# A nanobody against the helical face of a mycobacterial TPM domain

A glutamate on one helix of the target, a TPM domain-containing protein from Mycobacteriaceae, stood out in the starting model: two loops of the binder, a 113-residue nanobody, converged on it with hydrogen bonds. All structures and binding outcomes described here were computed, and none was measured.

Target sequence: MTLAQAVTDSTGALSSEQIAEVKSTVKSLQAARDVRLWVVYVDAFNVPPGEWARKTLSLTNMGERDAILAVATKQRKYAFLVAPAAGNRQAVDDMRINTIEPKLRDGDFAGAAVAAATGLQTLS

Starting nanobody: DVQLVESGGGLVQPGGSLRLSCAASESIGSSHSMAWYRQGPGEQRELVAVILSSGTTVYADSVKGRFTISRDNAKNMVYLLMSNLRPEDTAVYYCNRPGGGPWGQGTQVTVSS

Backbone model:
């Protein structure tokens, strides 16, 4: 998938207010850490989530400070890929397990993106 | 532009508690996220906590389990309940919308024995 903007919702599962809240946290991250977080909501992945996310980043010409959160809202599957300059592996694994996955289990798709953006913004 | 006034700071001992308040001069609406930030001496302003319009909360790891962000939309208020305070929590605390406009004066929190 080729991304034209930081937050893409092709599902209709999020309200315009929720999308605006996600955009605000992505903007806050960019301003604080110069990290671009791409957030993508689709109904389902047609390939494994990691493969889907890597292909989407490749088509979008990912830079050294890019990250992607891709969420398949009907499947409750996701990928969170973070360039090394934007976050270390252990910190990113902790974000997946401790903040992103719980939000997704609750169906809180906006909260999952806010968790990702907040986690990336608050790395030491 | 919405003006934000922080209050509730002060001097407190390690292990103590404080409750910060953020009053908006105009309605911030129930559909906006709000956040607390802090800035220690010589440091960059850092995000502490976010609360979405839904009531969903997200915290920085450094404060998780000790701080609680909340909001009262009817009063246009956002709060930060800080518990088990540590010297490293010493900072000026600010509220704002994530990616939002001008910062207020903030409220000083000093944790010292």
């Amino acid at each position: 998938m080729t991304l034209a903007q930081a937050v893409t919702d092709s599902t209709g599962a999020l309200s315009s207010e929720q999308i605006a809240e996600v955009k605000s946290t992505v903007k806050s991250l960019q301003a604080a850490r110069d990290v671009r977080l791409w957030v993508v909501y689709v109904d389902a992945f047609n390939v494994p989530p990691g493969e889907w996310a890597r292909k989407t980043l490749s088509l979008t010409n990912m830079g050294e400070r890019d990250a992607i959160l891709a969420v398949a809202t009907k499947q409750r599957k996701y990928a969170f890929l973070v360039a090394p300059a934007a976050g270390n592996r252990q910190a990113v694994d902790d974000m997946r397990i401790n903040t992103i996955e719980p939000k997704l289990r609750d169906g809180d798709f906006a909260g999952a993106a806010v968790a990702a953006a907040t986690g990336l913004q608050t790395l030491s | 532009d919405v003006q934000l006034v922080e209050s509730g700071g002060g001097l407190v001992q390690p292990g103590g508690s404080l409750r910060l308040s953020c009053a908006a001069s105009e309605s911030i609406g129930s559909s906006h996220s709000m956040a607390w930030y802090r800035q220690g001496p010589g440091e960059q302003r850092e995000l502490v906590a976010v609360i979405l319009s839904s009531g969903t909360t997200v915290y920085a790891d450094s404060v998780k389990g000790r701080f609680t962000i909340s909001r009262d939309n009817a009063k246009n208020m956002v709060y930060l309940l800080m518990s088990n305070l540590r010297p490293e929590d010493t900072a000026v605390y600010y509220c704002n919308r994530p990616g939002g406009g001008p910062w207020g004066q903030g409220t000083q929190v000093t944790v010292s024995s």

Numbering runs sequentially along each chain, not by an antibody scheme. The glutamate was target E21, bonded to binder S33 in CDR1 and S53 in CDR2. Binder V50, L52 and V58 covered a patch around target V114, while binder T56 and T57 reached target D108 and K103. In CDR3, P98 rested on target S24 and T25, and the framework added contacts at target S28, T118, Q121 and T122.

In each round, a script mutated the working design, meaning the best nanobody so far, and the variant was compared with it.

## The CDR2 loop and the CDR3 contact

Round 1 changed T to I at position 57 and P to V at position 98, which seemed to hurt predicted binding badly. I57 kept the backbone hydrogen bond to target K103, and V98 still lay against target S24 and T25. Elsewhere, binder S33 lost its backbone bond to target E21, and binder L47 left target T122. The local contacts did not explain the drop or single out either mutation.

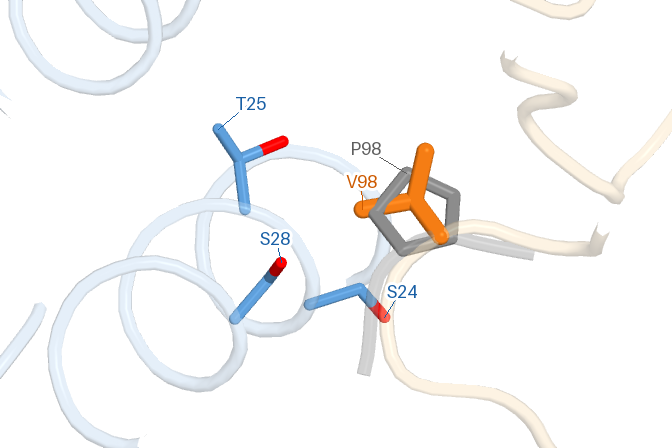
P to V at position 98, with the old side chain gray, the new one orange, and target S24, T25 and S28 blue. Throughout, dashed lines are the polar contacts of just the one model drawn; only those that persist from model to model count as bonds in the text.

Round 2 combined S to P at position 31, T to P at position 56 and T to S at position 57. The prediction was that this variant might well bind far less tightly than the working design. The old residues had touched target E17, K103 and D108, but the variant could not be placed reliably. Proline restricts the backbone and has no hydroxyl to offer D108, which may have contributed.

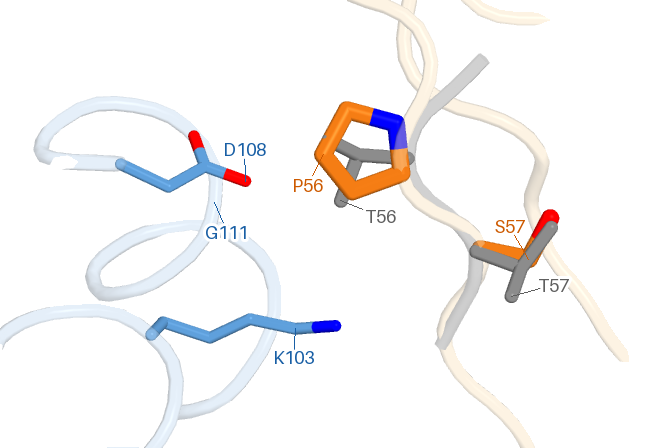
T to P at position 56 and T to S at position 57, overlaid on the earlier pose by target K103 and D108.

Round 3 changed S to I at position 53, and much weaker binding was expected to follow. Isoleucine lay against target E17 and E21 and kept the backbone bond to E21, but serine's side-chain bond was gone. The binder's S33 and L47 also lost the same contacts as in round 1. A bulky hydrocarbon probably suited these two carboxylates poorly.

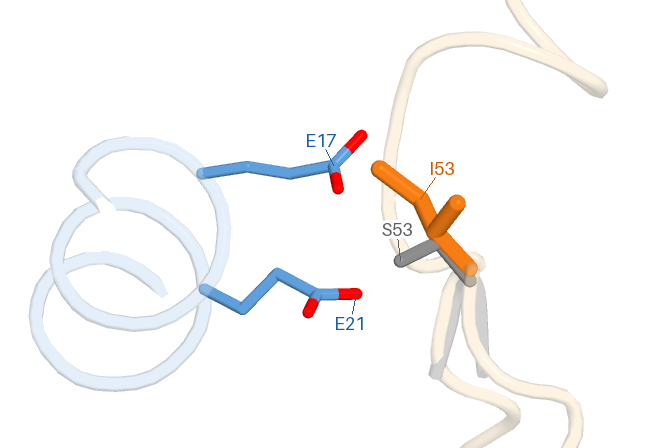
S to I at position 53, beside target E17 and E21.

Round 4 paired Y to H at position 59 with P to I at position 98, and the pair appeared to help predicted binding. Y59 had only grazed target T118, and H59 made no lasting contact. I98 sat on target S24 and T25 as proline had, perhaps covering them more fully, though neither mutation was tested alone. The gain came even though binder V50 left target V114 and binder S33 lost its backbone bond to target E21, so losing that bond was unlikely to explain the earlier drops by itself. Both mutations were carried forward.

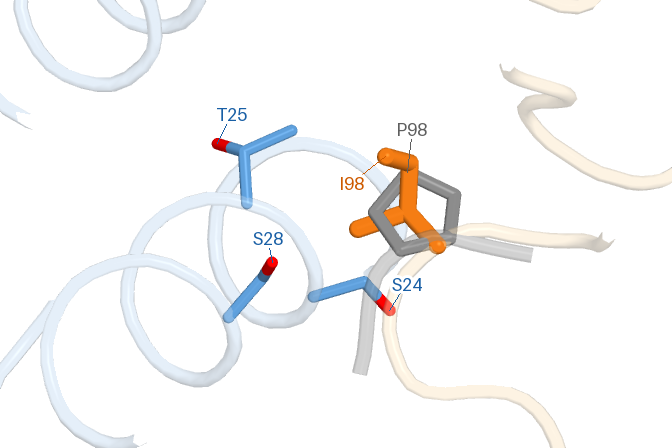
P to I at position 98, beside target S24, T25 and S28.

## The K103 and D108 edge, and the helix at S24

Round 5 changed T to N at position 56. Taken alone, this mutation was predicted to loosen binding greatly. Threonine had hydrogen-bonded to target D108, whereas the asparagine variant yielded no trustworthy complex. An amide can also donate a hydrogen bond, so polarity alone was apparently insufficient, and length or geometry may have mattered.

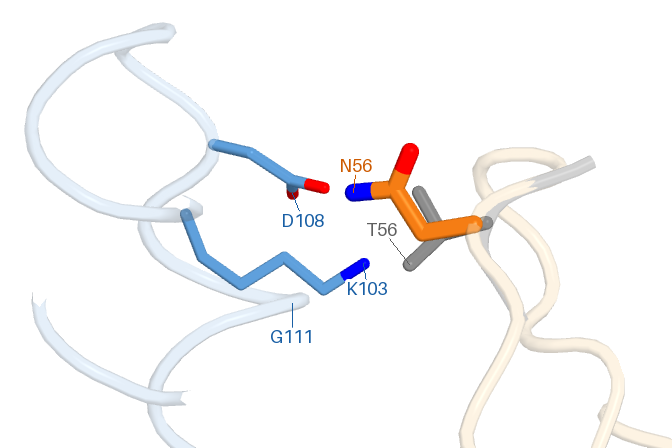
T to N at position 56, overlaid on the earlier pose by target K103, D108 and G111.

Round 6 introduced T to A at position 57 and I to D at position 98, a variant that by the computation would presumably bind much more weakly. A57 preserved the backbone bond to target K103. D98 traded packing on target S24 and T25 for a backbone bond to S24, and binder S53 lost a hydrogen bond to target E17. Placing a charge where a nonpolar side chain had packed was the likelier cause.

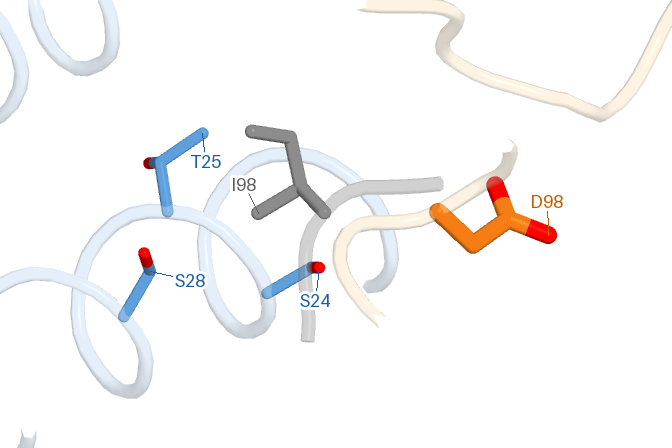
I to D at position 98, beside target S24, T25 and S28.

Round 7 changed I to G at position 98, which seemed to damage modelled binding severely. Glycine removed the side chain that had covered target S24 and T25, and no dependable pose remained. This suggested a need for packing there, although a more flexible CDR3 could also have been responsible.

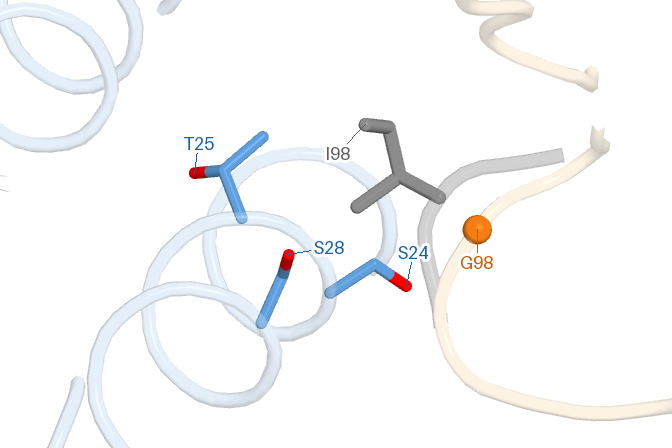
I to G at position 98, overlaid on the earlier pose by target S24, T25 and S28.

Round 8 changed T to S at position 56. On its own, the model indicated, this mutation might well tighten binding. Threonine had bonded only to target D108, while serine bonded to both D108 and K103. Three contacts also returned: the backbone bond from binder S33 to target E21, binder V50 on target V114, and binder L52 on target A110. Shedding the methyl group plausibly let the hydroxyl settle between the two charged residues. S56 joined the working design.

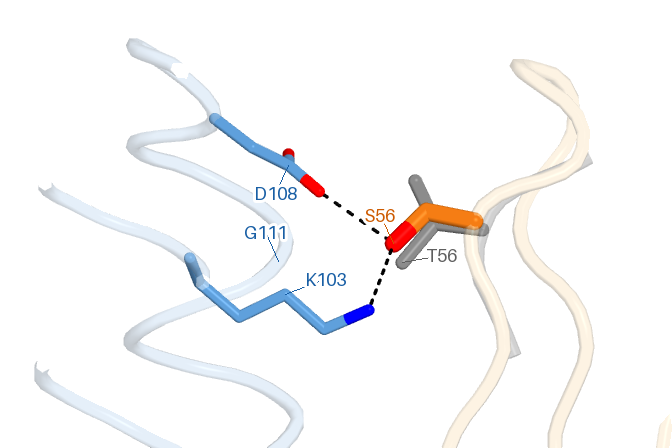
T to S at position 56, beside target K103, D108 and G111.

## CDR2 across the middle of the site

Round 9 combined L to H at position 52 with I to L at position 98, and binding was expected to be far weaker than that of the working design. L52 had spanned target E21, A110 and V114, and I98 had covered target S24 and T25. The variant had no reliable placement. A polar ring on a largely nonpolar patch looked the harsher change, but the two effects could not be separated.

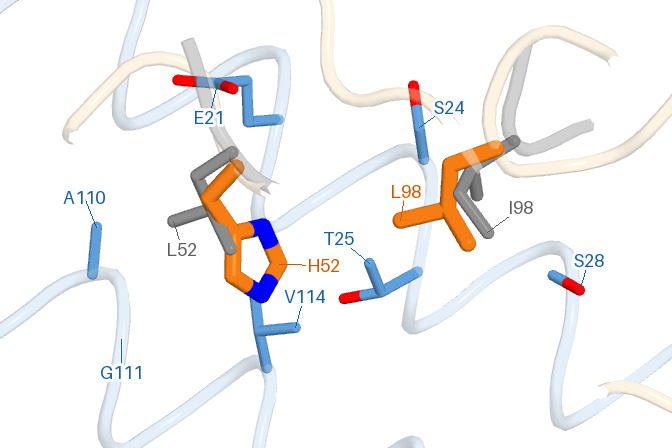
L to H at position 52 and I to L at position 98, overlaid on the earlier pose by target E21, S24, T25, A110 and V114.

Round 10 changed S to R at position 31 and S to D at position 53, which together appeared very harmful to predicted binding. S31 had merely brushed target E17 and E21, whereas S53 had held E21 through both backbone and side chain. No convincing complex emerged. Repulsion between the new aspartate and the target glutamates was a reasonable guess, without clearing the arginine.

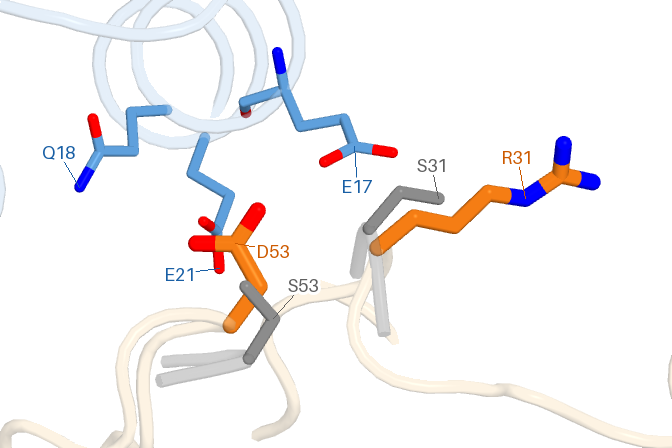
S to D at position 53 and S to R at position 31, overlaid on the earlier pose by target E17, Q18 and E21.

Round 11 brought S to E at position 53, T to E at position 57 and V to Q at position 58. By prediction, this variant might well bind much less tightly. Its pose was uncertain, leaving only the old contacts as a guide. E53 would have put an acid beside target E21, E57 added charge where the backbone had bonded to target K103, and Q58 replaced nonpolar packing on target V114, A115 and T118 with a polar group.

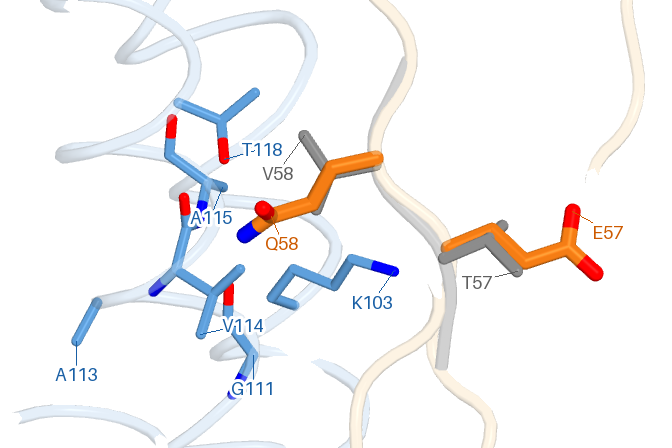
V to Q at position 58 and T to E at position 57, overlaid on the earlier pose by target K103, V114, A115 and T118.

Round 12 changed S to A at position 56, and the model implied that binding would presumably be far weaker. The mutation removed only the hydroxyl of the residue that had bonded to target K103 and D108, yet the nanobody could no longer be positioned with confidence. With rounds 5 and 8, this pointed to a need for a hydroxyl on a short side chain, since small size alone did not suffice.

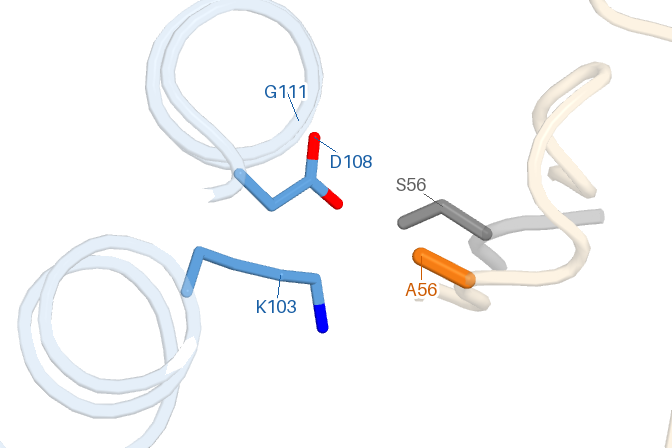
S to A at position 56, beside target K103, D108 and G111.

Round 13 changed L to R at position 52, which seemed to cut predicted binding sharply. Leucine had fitted against target E21, A110 and V114, and arginine gave no credible pose. Although target E21 and D108 offered possible salt bridges nearby, a long charged side chain probably could not replace compact nonpolar packing.

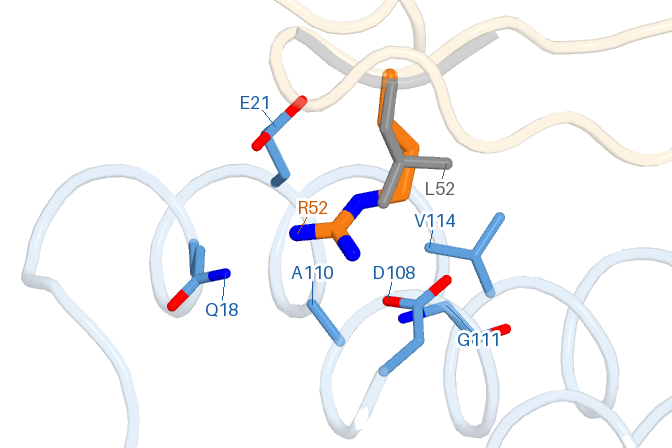
L to R at position 52, overlaid on the earlier pose by target E21, D108, A110 and V114.

## Around E21 and the V114 patch

Round 14 changed S to G at position 31, H to N at position 32 and S to A at position 33. Taken together, the computation suggested, these might well give tighter binding. G31 still only brushed target E17 and E21, and N32 only E21. A33 packed against E21 in place of serine's hydrogen bonds, while binder L47 lost contact with target T118. These contacts did not account for the gain, but they showed that hydrogen bonds from position 33 were dispensable in this setting. All three mutations were kept.

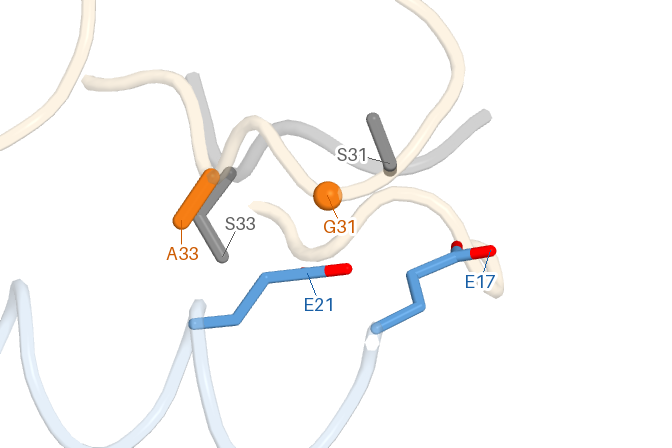
S to A at position 33 and S to G at position 31, beside target E17 and E21.

Round 15 changed L to I at position 52, with binding expected to be on par with the working design. Isoleucine touched the same target residues, E21, A110 and V114, so the patch apparently accepted either branching pattern at this size. The working design retained leucine.

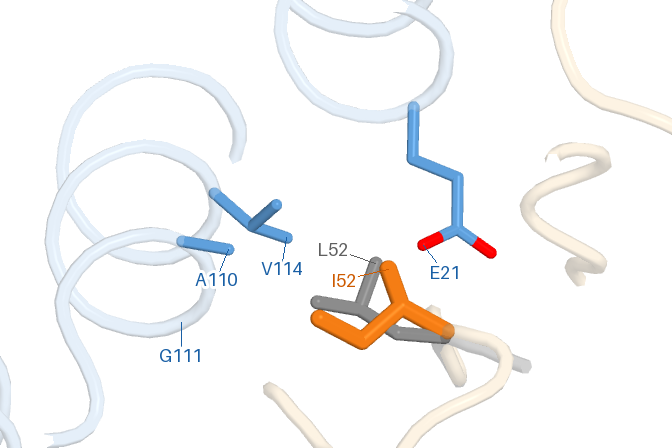
L to I at position 52, beside target E21, A110 and V114.

Round 16 changed L to A at position 52, which appeared to weaken computed binding greatly. Alanine lost target A110 and scarcely reached E21 or V114. Binder V50 and V58 also left target V114, and binder T57 lost its bond to target K103. A new backbone bond from binder A33 to target E21 did not compensate. Leucine's bulk seemed to help seat the rest of CDR2.

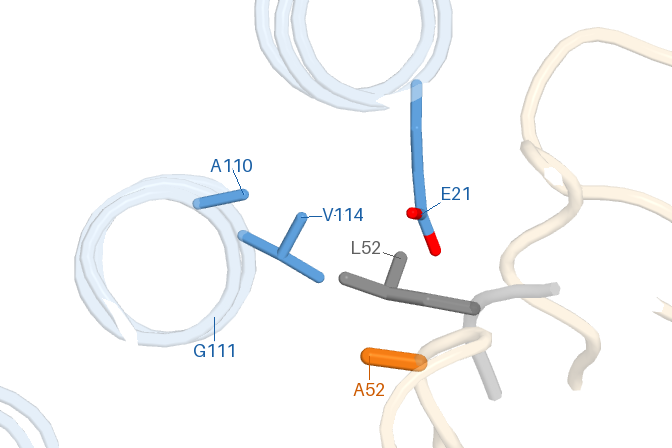
L to A at position 52, beside target E21, A110 and V114.

Round 17 combined G to L at position 31, S to G at position 53 and T to A at position 57. The prediction was that the variant might well bind about as tightly as the working design, which stayed unchanged. L31 made no stable contact where glycine had made little, and G53 and A57 kept their backbone bonds to target E21 and K103. Unless the mutations offset one another, those bonds mattered more than the side chains removed. That made isoleucine's bulk a better explanation for round 3 than the missing hydroxyl.

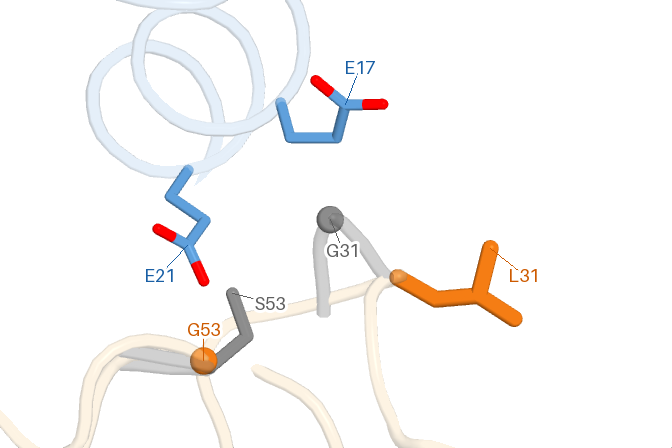
S to G at position 53 and G to L at position 31, beside target E17 and E21.

Round 18 changed A to I at position 33 and L to F at position 52, and as modelled the variant would presumably bind far more weakly. Both old residues had leaned on target E21, with L52 also covering target A110 and V114. No reliable complex was found, possibly because two enlarged side chains crowded the same space.

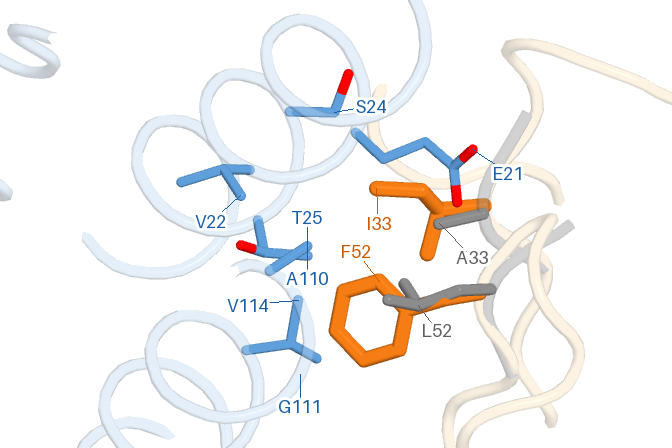
L to F at position 52 and A to I at position 33, overlaid on the earlier pose by target E21, T25, A110 and V114.

Round 19 introduced S to G at position 30, V to Y at position 50 and S to T at position 53, which seemed to hurt predicted binding heavily. S30 had barely met target E17, V50 had rested on target V114, and S53 had bonded to target E21. The variant's placement was unresolved. Tyrosine may have been too large, or threonine's methyl may have crowded E21, but no mutation was isolated.

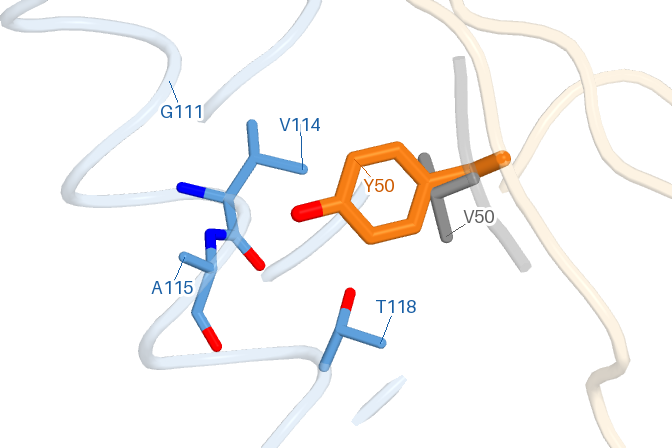
V to Y at position 50, beside target G111, V114, A115 and T118.

## The interface as a whole

The best design was the one from round 14, predicted to bind far better than the starting nanobody. It differed from the start at G31, N32, A33, S56, H59 and I98.

Final nanobody: DVQLVESGGGLVQPGGSLRLSCAASESIGSGNAMAWYRQGPGEQRELVAVILSSGSTVHADSVKGRFTISRDNAKNMVYLLMSNLRPEDTAVYYCNRIGGGPWGQGTQVTVSS

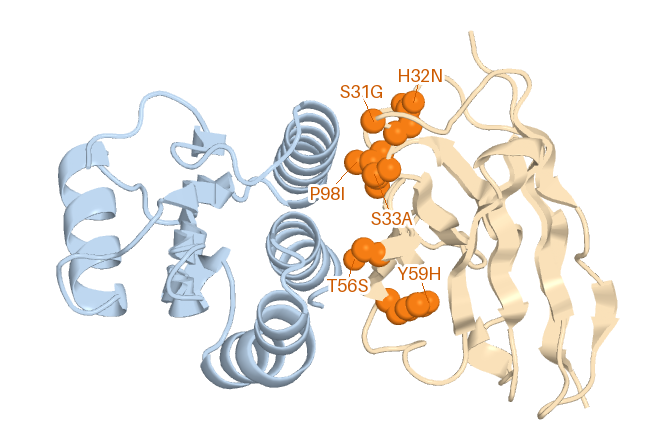
The final complex, with the target pale blue, the binder pale orange and the side chains that differ from the start as orange spheres.

The predictions favored an interface carried mainly by CDR2. Binder position 52 did best with a medium aliphatic side chain, leucine or isoleucine, against target E21, A110 and V114. Binder V50 and V58 extended that packing, though their replacements were tried only in combinations. Position 56 favored a small hydroxyl facing target K103 and D108, with serine ahead of threonine. Positions 53 and 57 appeared to work chiefly through backbone bonds to target E21 and K103, with serine or glycine accommodated at 53. Outside CDR2, the favored design packed A33 on target E21 and I98 on target S24 and T25, although each arrived with other mutations, and framework L47 and A60 rested near target T122.

The predictions argued against alanine or arginine at binder position 52, isoleucine at 53, alanine or asparagine at 56, and glycine at 98. With less certainty, because the evidence came from combined mutations, they also disfavored acids at 53 or 98 and aromatic rings at 50 or 52. Even valine and leucine at 98 appeared only in poorly ranked variants, so isoleucine remained the best-supported choice there.